# Reading a minibinder's interface with a CULT domain

The surface this minibinder covers on its target, a CULT domain-containing protein, is a patch of strands bearing aromatic and methionine side chains. Loops around it add tyrosines, a histidine and charged groups. Nothing here is measured: every structure and every effect on binding is a computed prediction.

Target sequence: MTSHAFHFIILPEHLLCRNCGHEVAKASDLISVPSHHAIYQRNETIMGVEDVLIQYFRNPAGMHFELITTSSAVVDTSSKAYPADTWFDNFTWKMVKCRRCYVHLGWCYEPGENLKAKCRDCEDTNRAITERLRFYGLILDKIIHQEYADSLVMSPKFYGG

Starting binder sequence: VKKVTIKKKYNSDAVTTDLEVPAKDFGVDDPDARYVLWVEQDTKDDKDVAAAPLDPDPQKIKDGKLTSPVYTKKLKGKDVTITVFVKDIDKDD

Computed backbone of the complex, before any changes:
Amino acid sequence: MTSHAFHFIILPEHLLCRNCGHEVAKASDLISVPSHHAIYQRNETIMGVEDVLIQYFRNPAGMHFELITTSSAVVDTSSKAYPADTWFDNFTWKMVKCRRCYVHLGWCYEPGENLKAKCRDCEDTNRAITERLRFYGLILDKIIHQEYADSLVMSPKFYGG
Amino acid sequence: VKKVTIKKKYNSDAVTTDLEVPAKDFGVDDPDARYVLWVEQDTKDDKDVAAAPLDPDPQKIKDGKLTSPVYTKKLKGKDVTITVFVKDIDKDD
Repeated sequence: MTSHAFHFIILPEHLLCRNCGHEVAKASDLISVPSHHAIYQRNETIMGVEDVLIQYFRNPAGMHFELITTSSAVVDTSSKAYPADTWFDNFTWKMVKCRRCYVHLGWCYEPGENLKAKCRDCEDTNRAITERLRFYGLILDKIIHQEYADSLVMSPKFYGG
Repeated sequence: VKKVTIKKKYNSDAVTTDLEVPAKDFGVDDPDARYVLWVEQDTKDDKDVAAAPLDPDPQKIKDGKLTSPVYTKKLKGKDVTITVFVKDIDKDD
């Protein structure tokens, strides 16, 4: 007994800056990067991608963030990289901002010296290691996905907000 | 994007403090513009400065100033170089 399930074509959708609508990432770039520093974790379906890991963190100042993680993002990464208080062991973090309006959208994570040292026997360059391992933590309530943004163009009203 | 650099020595054990910067130090003066601020802190001898992101909401100039919280835990007694960035969120650079 055989069956075919060719009933739809999944089109790429974009995550957008909530403040200005600038493109930030694609749904196809969503990845799972679990962290033992997360206070809570849950899975949701986002833009047709099932089991998207959402992780809740608290920074040293007591601010709270829900992150999704992507392998790529279109963001400003010109901030300094820091190893301190990282939520992902052995990764440095840079604050990332919207390229258009510069509101804070999350962090860029790149391998620190310990991870790069472990890979040097692999004959990879430090640049190649960084490019392979780099990922982004995007603050969920600072972004909107394309489908939601399209519904706002049709002027829906939302009680409570 | 515009920036100012401030040198400071903190004398408090506070977790955060408010950093007020005169708007004129950035060269901005539009009372109707909305500004995003962010802060980077460095010490001379400490590569592990915690630059916890404490980004304030976009704000207008108030009493001639723009204000950002800064993380100050573990910085008591240290000489800190603070770079404060500002962007008018309604303008392209």

At the start, the binder's third strand lays Trp38 against target Met95, Lys97 and Tyr102, while its Glu40 and Asp42 engage target Lys80. The following binder loop sets Ala51 on target Tyr82 and Pro53 against target Met95, His104 and Trp107. Each round edits the template, meaning the best design so far.

## The third strand and the central loop

Round 1 puts asparagine in place of Asp42 and lysine in place of Ala52. Against the template, the pair is predicted to lose heavily on binding. Binder Asp42 forms a salt bridge with target Lys80, and binder Ala52 grazes target Asn59 and Trp93. The variant cannot be placed reliably; lost charge pairing or crowding by the lysine could be responsible.

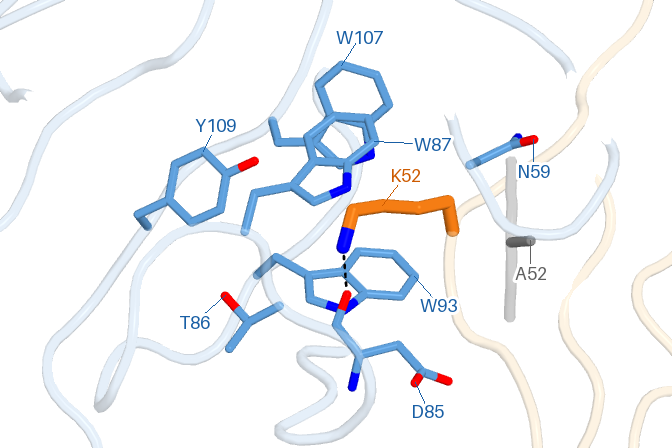
Lysine in place of Ala52 near target Asn59 and Trp93, with the old side chain gray, the new one orange and target residues blue. These views use one predicted model apiece and draw its polar contacts as dashes; the text follows the consensus of the predictions, so the two can differ.

Round 2 tries glycine in place of Ala50 and aspartate in place of Lys91. The model says the interface stays about as strong, so the template stands. Like the alanine, the glycine only brushes the target around Ala84, while the aspartate just reaches target Arg100. Both positions appear peripheral in this design.

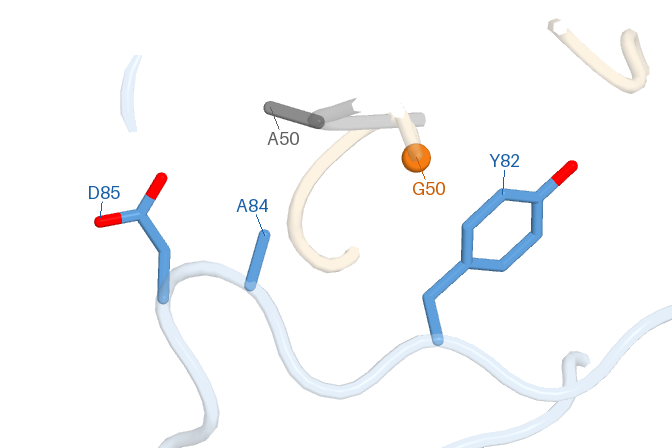
Glycine in place of Ala50, beside target Tyr82, Ala84 and Asp85.

Round 3 brings lysine in place of Trp38, tryptophan in place of Gln41 and tyrosine in place of Asp55. The predicted effect on binding is strongly detrimental, and no dependable pose emerges. The edits remove both the broad packing face of binder Trp38 and the aspartate that hydrogen-bonds to target His104, so blame cannot be assigned.

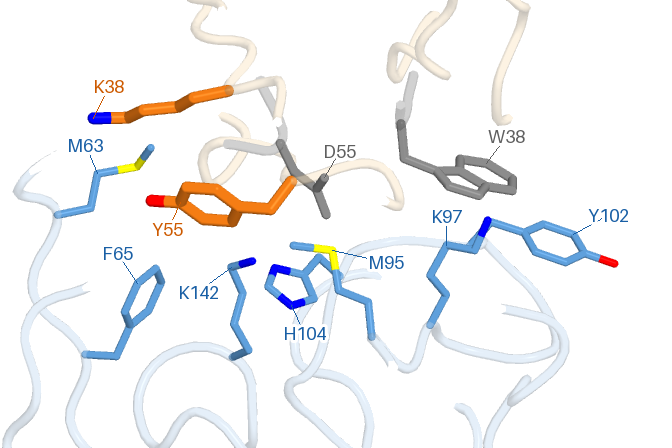
Tyrosine in place of Asp55 and lysine in place of Trp38, with target Met95, Lys97, Tyr102 and His104.

Round 4 sets isoleucine in place of Val36 and glutamate in place of Ile89. Against the template, this is expected to lose by a wide margin. The original residues only skim the target around Cys101, and the variant has no trustworthy pose. Such light contacts do not explain the loss.

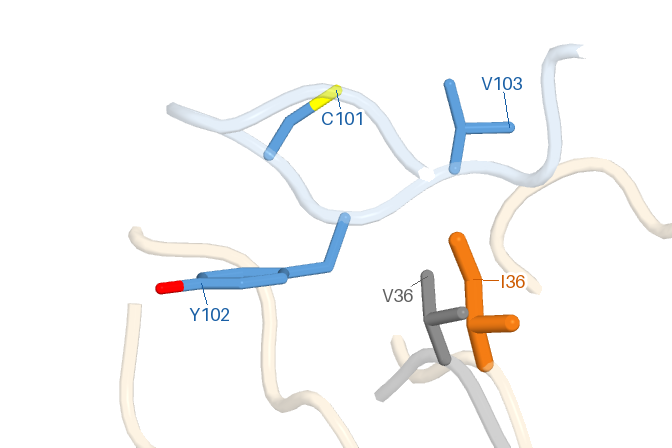
Isoleucine in place of Val36, beside target Cys101, Tyr102 and Val103.

Round 5 makes a single edit, leucine in place of Pro53. The model says binding is about unchanged, and the edit is not kept. Where proline rests on target Met95, His104 and Trp107, leucine meets target Trp93 and Trp107 and forms a backbone hydrogen bond to target Asn59. Unlike proline, leucine has a backbone NH to donate, but the gains and losses seem to cancel.

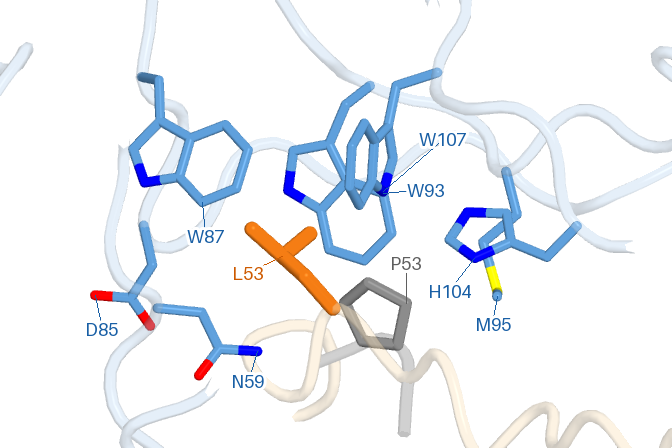
Leucine in place of Pro53, among target Asn59, Trp93, Met95, His104 and Trp107.

Round 6 combines glutamine in place of Trp38, tyrosine in place of Glu40 and leucine in place of Ala51. The computed effect is severely detrimental, leaving no credible pose. In the template, these residues reach target Tyr102, Lys80 and Tyr82 respectively, so several parts of the interface may be disturbed at once.

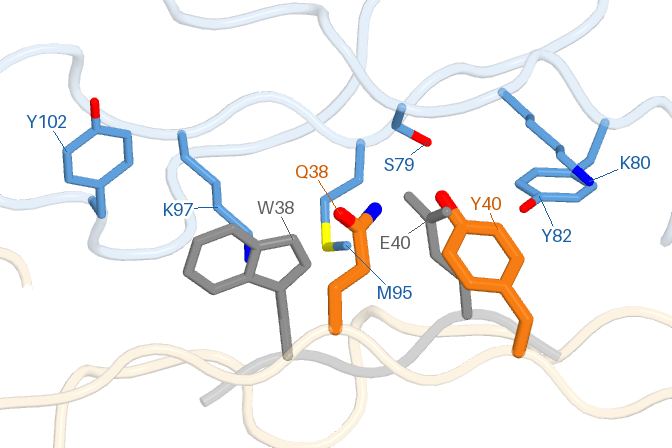
Tyrosine in place of Glu40 and glutamine in place of Trp38, with target Lys80, Met95, Lys97 and Tyr102.

Round 7 tests aspartate in place of Gln41 alone. Against the template, it is predicted to lose on binding. The glutamine makes only glancing contact with target Tyr82, and the variant's placement is uncertain. Aspartate is a poor strand former, so it may unsettle the binder's third strand.

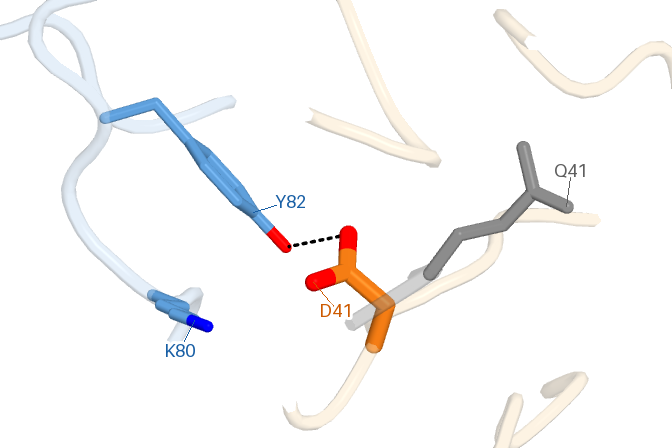
Aspartate in place of Gln41, near target Lys80 and Tyr82.

## The flank around target Pro60 and Ala61

Round 8 introduces alanine in place of both Leu37 and Leu54, with phenylalanine in place of Tyr71. The model says these edits weaken the interface, and it offers no firm pose. Binder Leu37 has no lasting target contact, but binder Leu54 covers target Ala61 and Met63, and binder Tyr71 leans on target Pro60. Trimming this flank plausibly costs packing.

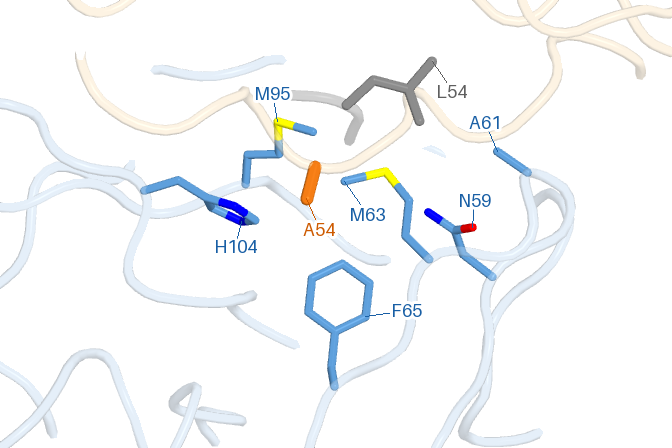
Alanine in place of Leu54, near target Ala61, Met63 and Phe65.

Round 9 pairs glutamate in place of Val49 with phenylalanine in place of Tyr71. The predicted effect is detrimental, again without a reliable pose. The valine lightly touches target Tyr82 and Ala84. Removal of the binder's Tyr71 hydroxyl is shared with the previous round, which makes it a suspect, though neither round isolates it.

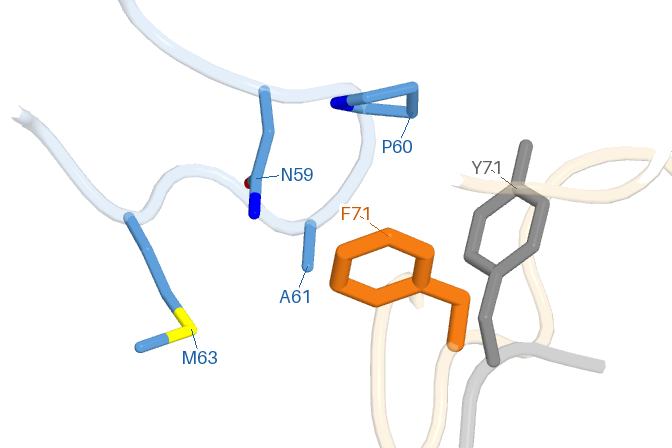
Phenylalanine in place of Tyr71, beside target Asn59, Pro60 and Ala61.

Round 10 uses serine in place of Thr16 and glutamate in place of Trp38. Against the template, the pair is expected to lose on binding, and its pose is unresolved. The threonine merely grazes target Ala61. A plausible cost is that a small, charged glutamate cannot cover target Met95 and Tyr102 as the tryptophan ring does.

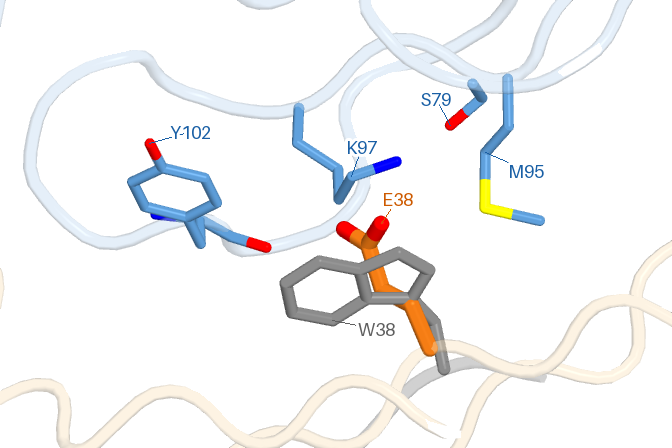
Glutamate in place of Trp38, laid onto the earlier design's pose, with target Met95, Lys97 and Tyr102.

## The hydrophobic floor and target Tyr82

Round 11 puts isoleucine in place of Leu37, leucine in place of Pro53 and aspartate in place of Thr81. The model says the set strengthens the interface, and it becomes the template. Binder Leu53 keeps the proline's partners, adds target Phe65 and hydrogen-bonds through its backbone to target Asn59. The isoleucine only brushes target His104, and the aspartate makes no stable contact. Since the leucine alone ties in round 5, the gain seems to need one or both companions.

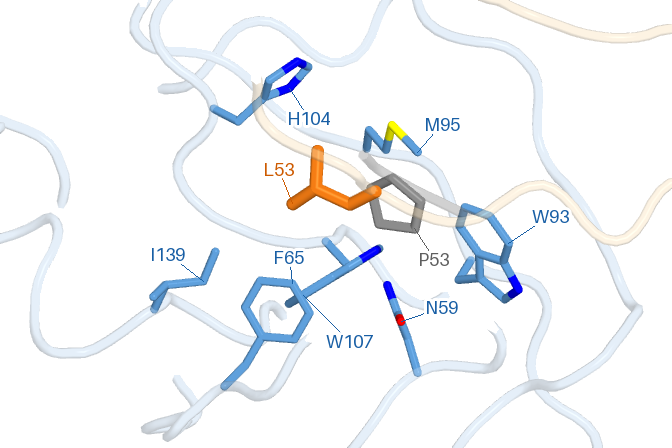
Leucine in place of Pro53, among target Asn59, Phe65, Met95, His104 and Trp107.

Round 12 tries glutamate in place of Thr17, aspartate in place of Glu40 and tyrosine in place of Gln41. The computed effect on binding is detrimental. Binder position 17 stays clear of the target, and the tyrosine adds a backbone hydrogen bond to target Lys80. However, the shorter aspartate no longer rests on target Ser79, and binder Asp42 loses its salt bridge, which may outweigh that addition.

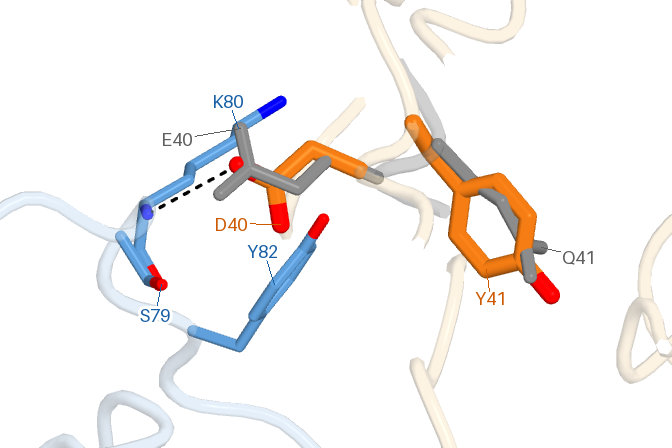
Aspartate in place of Glu40 and tyrosine in place of Gln41, with target Ser79, Lys80 and Tyr82.

Round 13 tests proline in place of Ala51. Against the template, it is predicted to win on binding, and it is carried forward. Proline retains the alanine's contacts with target Tyr82 and Trp93 and reaches target Met95, while binder Ala50 settles onto the same aromatic rings. The proline probably adds nonpolar surface and stiffens the loop, enough to offset binder Glu40 letting go of target Lys80.

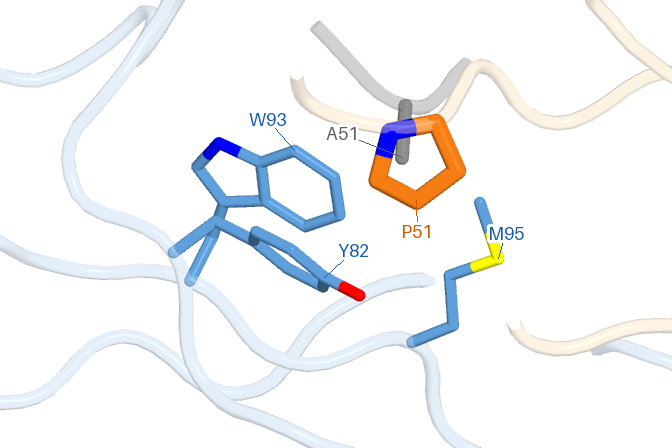
Proline in place of Ala51, against target Tyr82, Trp93 and Met95.

Round 14 brings tyrosine in place of Gln41 and serine in place of Lys87. The model says the pair strengthens the interface, so both enter the template. Tyrosine preserves the backbone hydrogen bond to target Tyr82, and serine touches target Tyr102 as the lysine does. The visible gain lies elsewhere: binder Glu40 now hydrogen-bonds to target Ser79 and to the backbone of target Lys80.

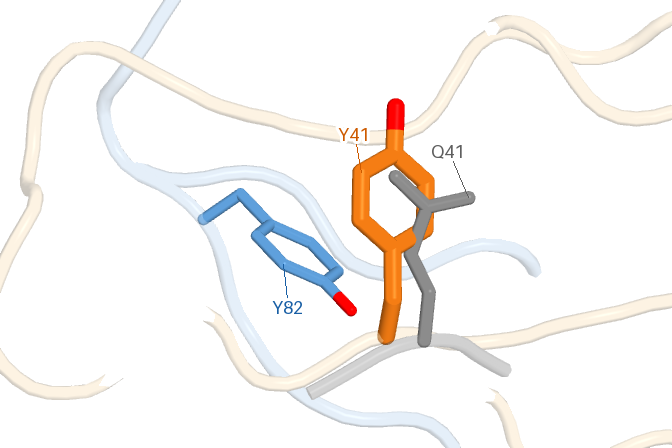
Tyrosine in place of Gln41, beside target Tyr82.

## The rim, from target Lys142 to Tyr82

Round 15 combines isoleucine in place of Val15, glutamate in place of Val36 and histidine in place of Asp55. The predicted effect is strongly detrimental. The isoleucine loses contact with target Ala61, and the glutamate keeps target Val103 but gives up target Tyr102. The histidine lies against target His104, forfeiting the salt bridge that the aspartate now makes with target Lys142. Any of these losses could contribute.

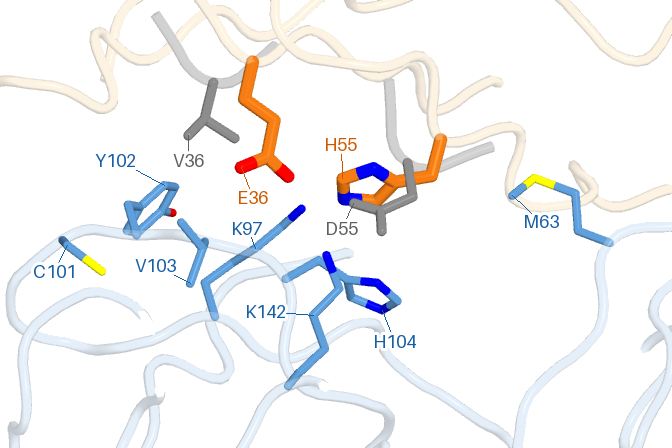
Glutamate in place of Val36 and histidine in place of Asp55, with target Tyr102, Val103, His104 and Lys142.

Round 16 sets tyrosine in place of Pro51 and tryptophan in place of Asp55. Against the template, these edits are expected to lose heavily, and no convincing pose is found. The proline fits against target Tyr82 and Trp93, and the aspartate pairs with target Lys142. The large rings may overcrowd the loop, and neither supplies a negative charge.

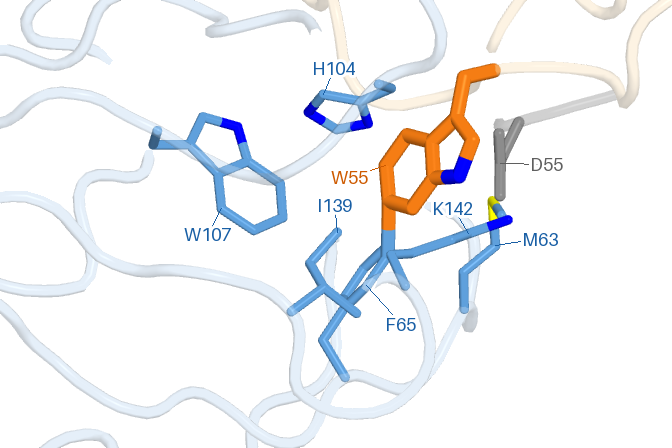
Tryptophan in place of Asp55, near target Phe65, His104, Ile139 and Lys142.

Round 17 restores glutamine in place of Tyr41. The model says interface strength is about the same, and the template keeps its tyrosine. The backbone hydrogen bond to target Tyr82 fades to a light touch at little apparent cost. This points to binder Ser87 as the likelier source of the gain in round 14, although its contacts do not show why.

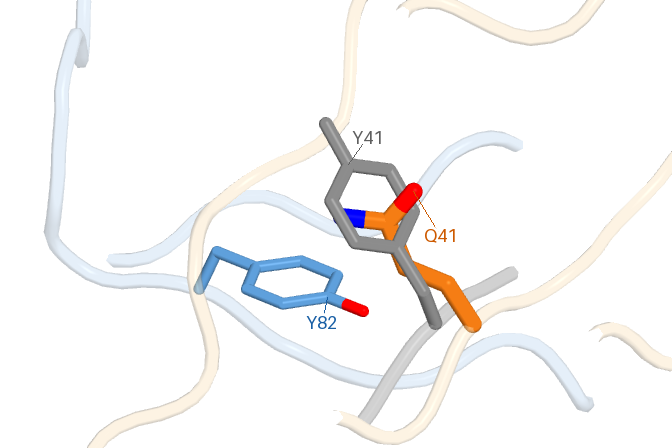
Glutamine in place of Tyr41, beside target Tyr82.

## The whole interface

The best design is the one from round 14, predicted to bind far better than the start, with a confidently modelled interface. Its new residues are Ile37, Tyr41, Pro51, Leu53, Asp81 and Ser87.

Final binder sequence: VKKVTIKKKYNSDAVTTDLEVPAKDFGVDDPDARYVIWVEYDTKDDKDVAPALLDPDPQKIKDGKLTSPVYTKKLKGKDVDITVFVSDIDKDD

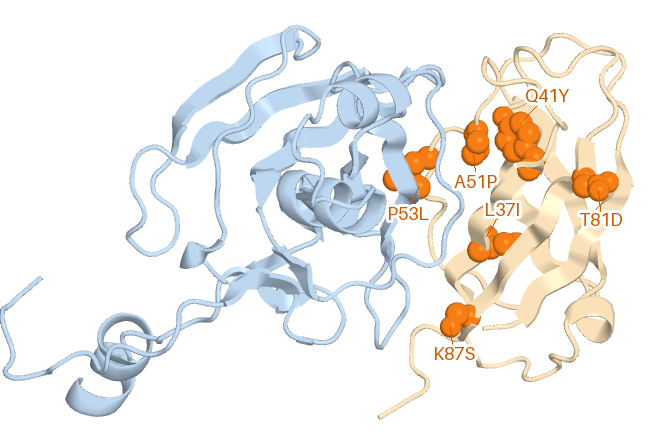
The final complex, with the target pale blue, the binder pale orange and side chains that differ from the start as orange spheres.

The predictions favor a binder loop that covers the target's hydrophobic floor with modestly sized nonpolar side chains. Proline at binder position 51, against target Tyr82 and Trp93, is the clearest single gain. Leucine at binder position 53 fits among target Phe65, Met95, His104 and Trp107, but comes out ahead only in combination with other edits.

Around that core, the favored binder keeps the broad ring of Trp38 and the nonpolar Val36 against target Tyr102, with a small serine at binder position 87. Its Tyr71 covers target Pro60, and its Ile89 meets target Val103. Acidic side chains hold the rim: binder Glu40 and Asp42 at target Ser79 and Lys80, and binder Asp55 at target Lys142. Binder position 41 accepts glutamine or tyrosine, apparently working mainly through its backbone.

The predictions disfavor aspartate at binder position 41. With less certainty, because the edits come in groups, they also argue against polar replacements for the binder's Trp38, removing or shortening its rim acids, putting charge at its positions 36, 52 or 89, trimming its Leu54 or Tyr71, and placing bulky rings at its positions 51 and 55.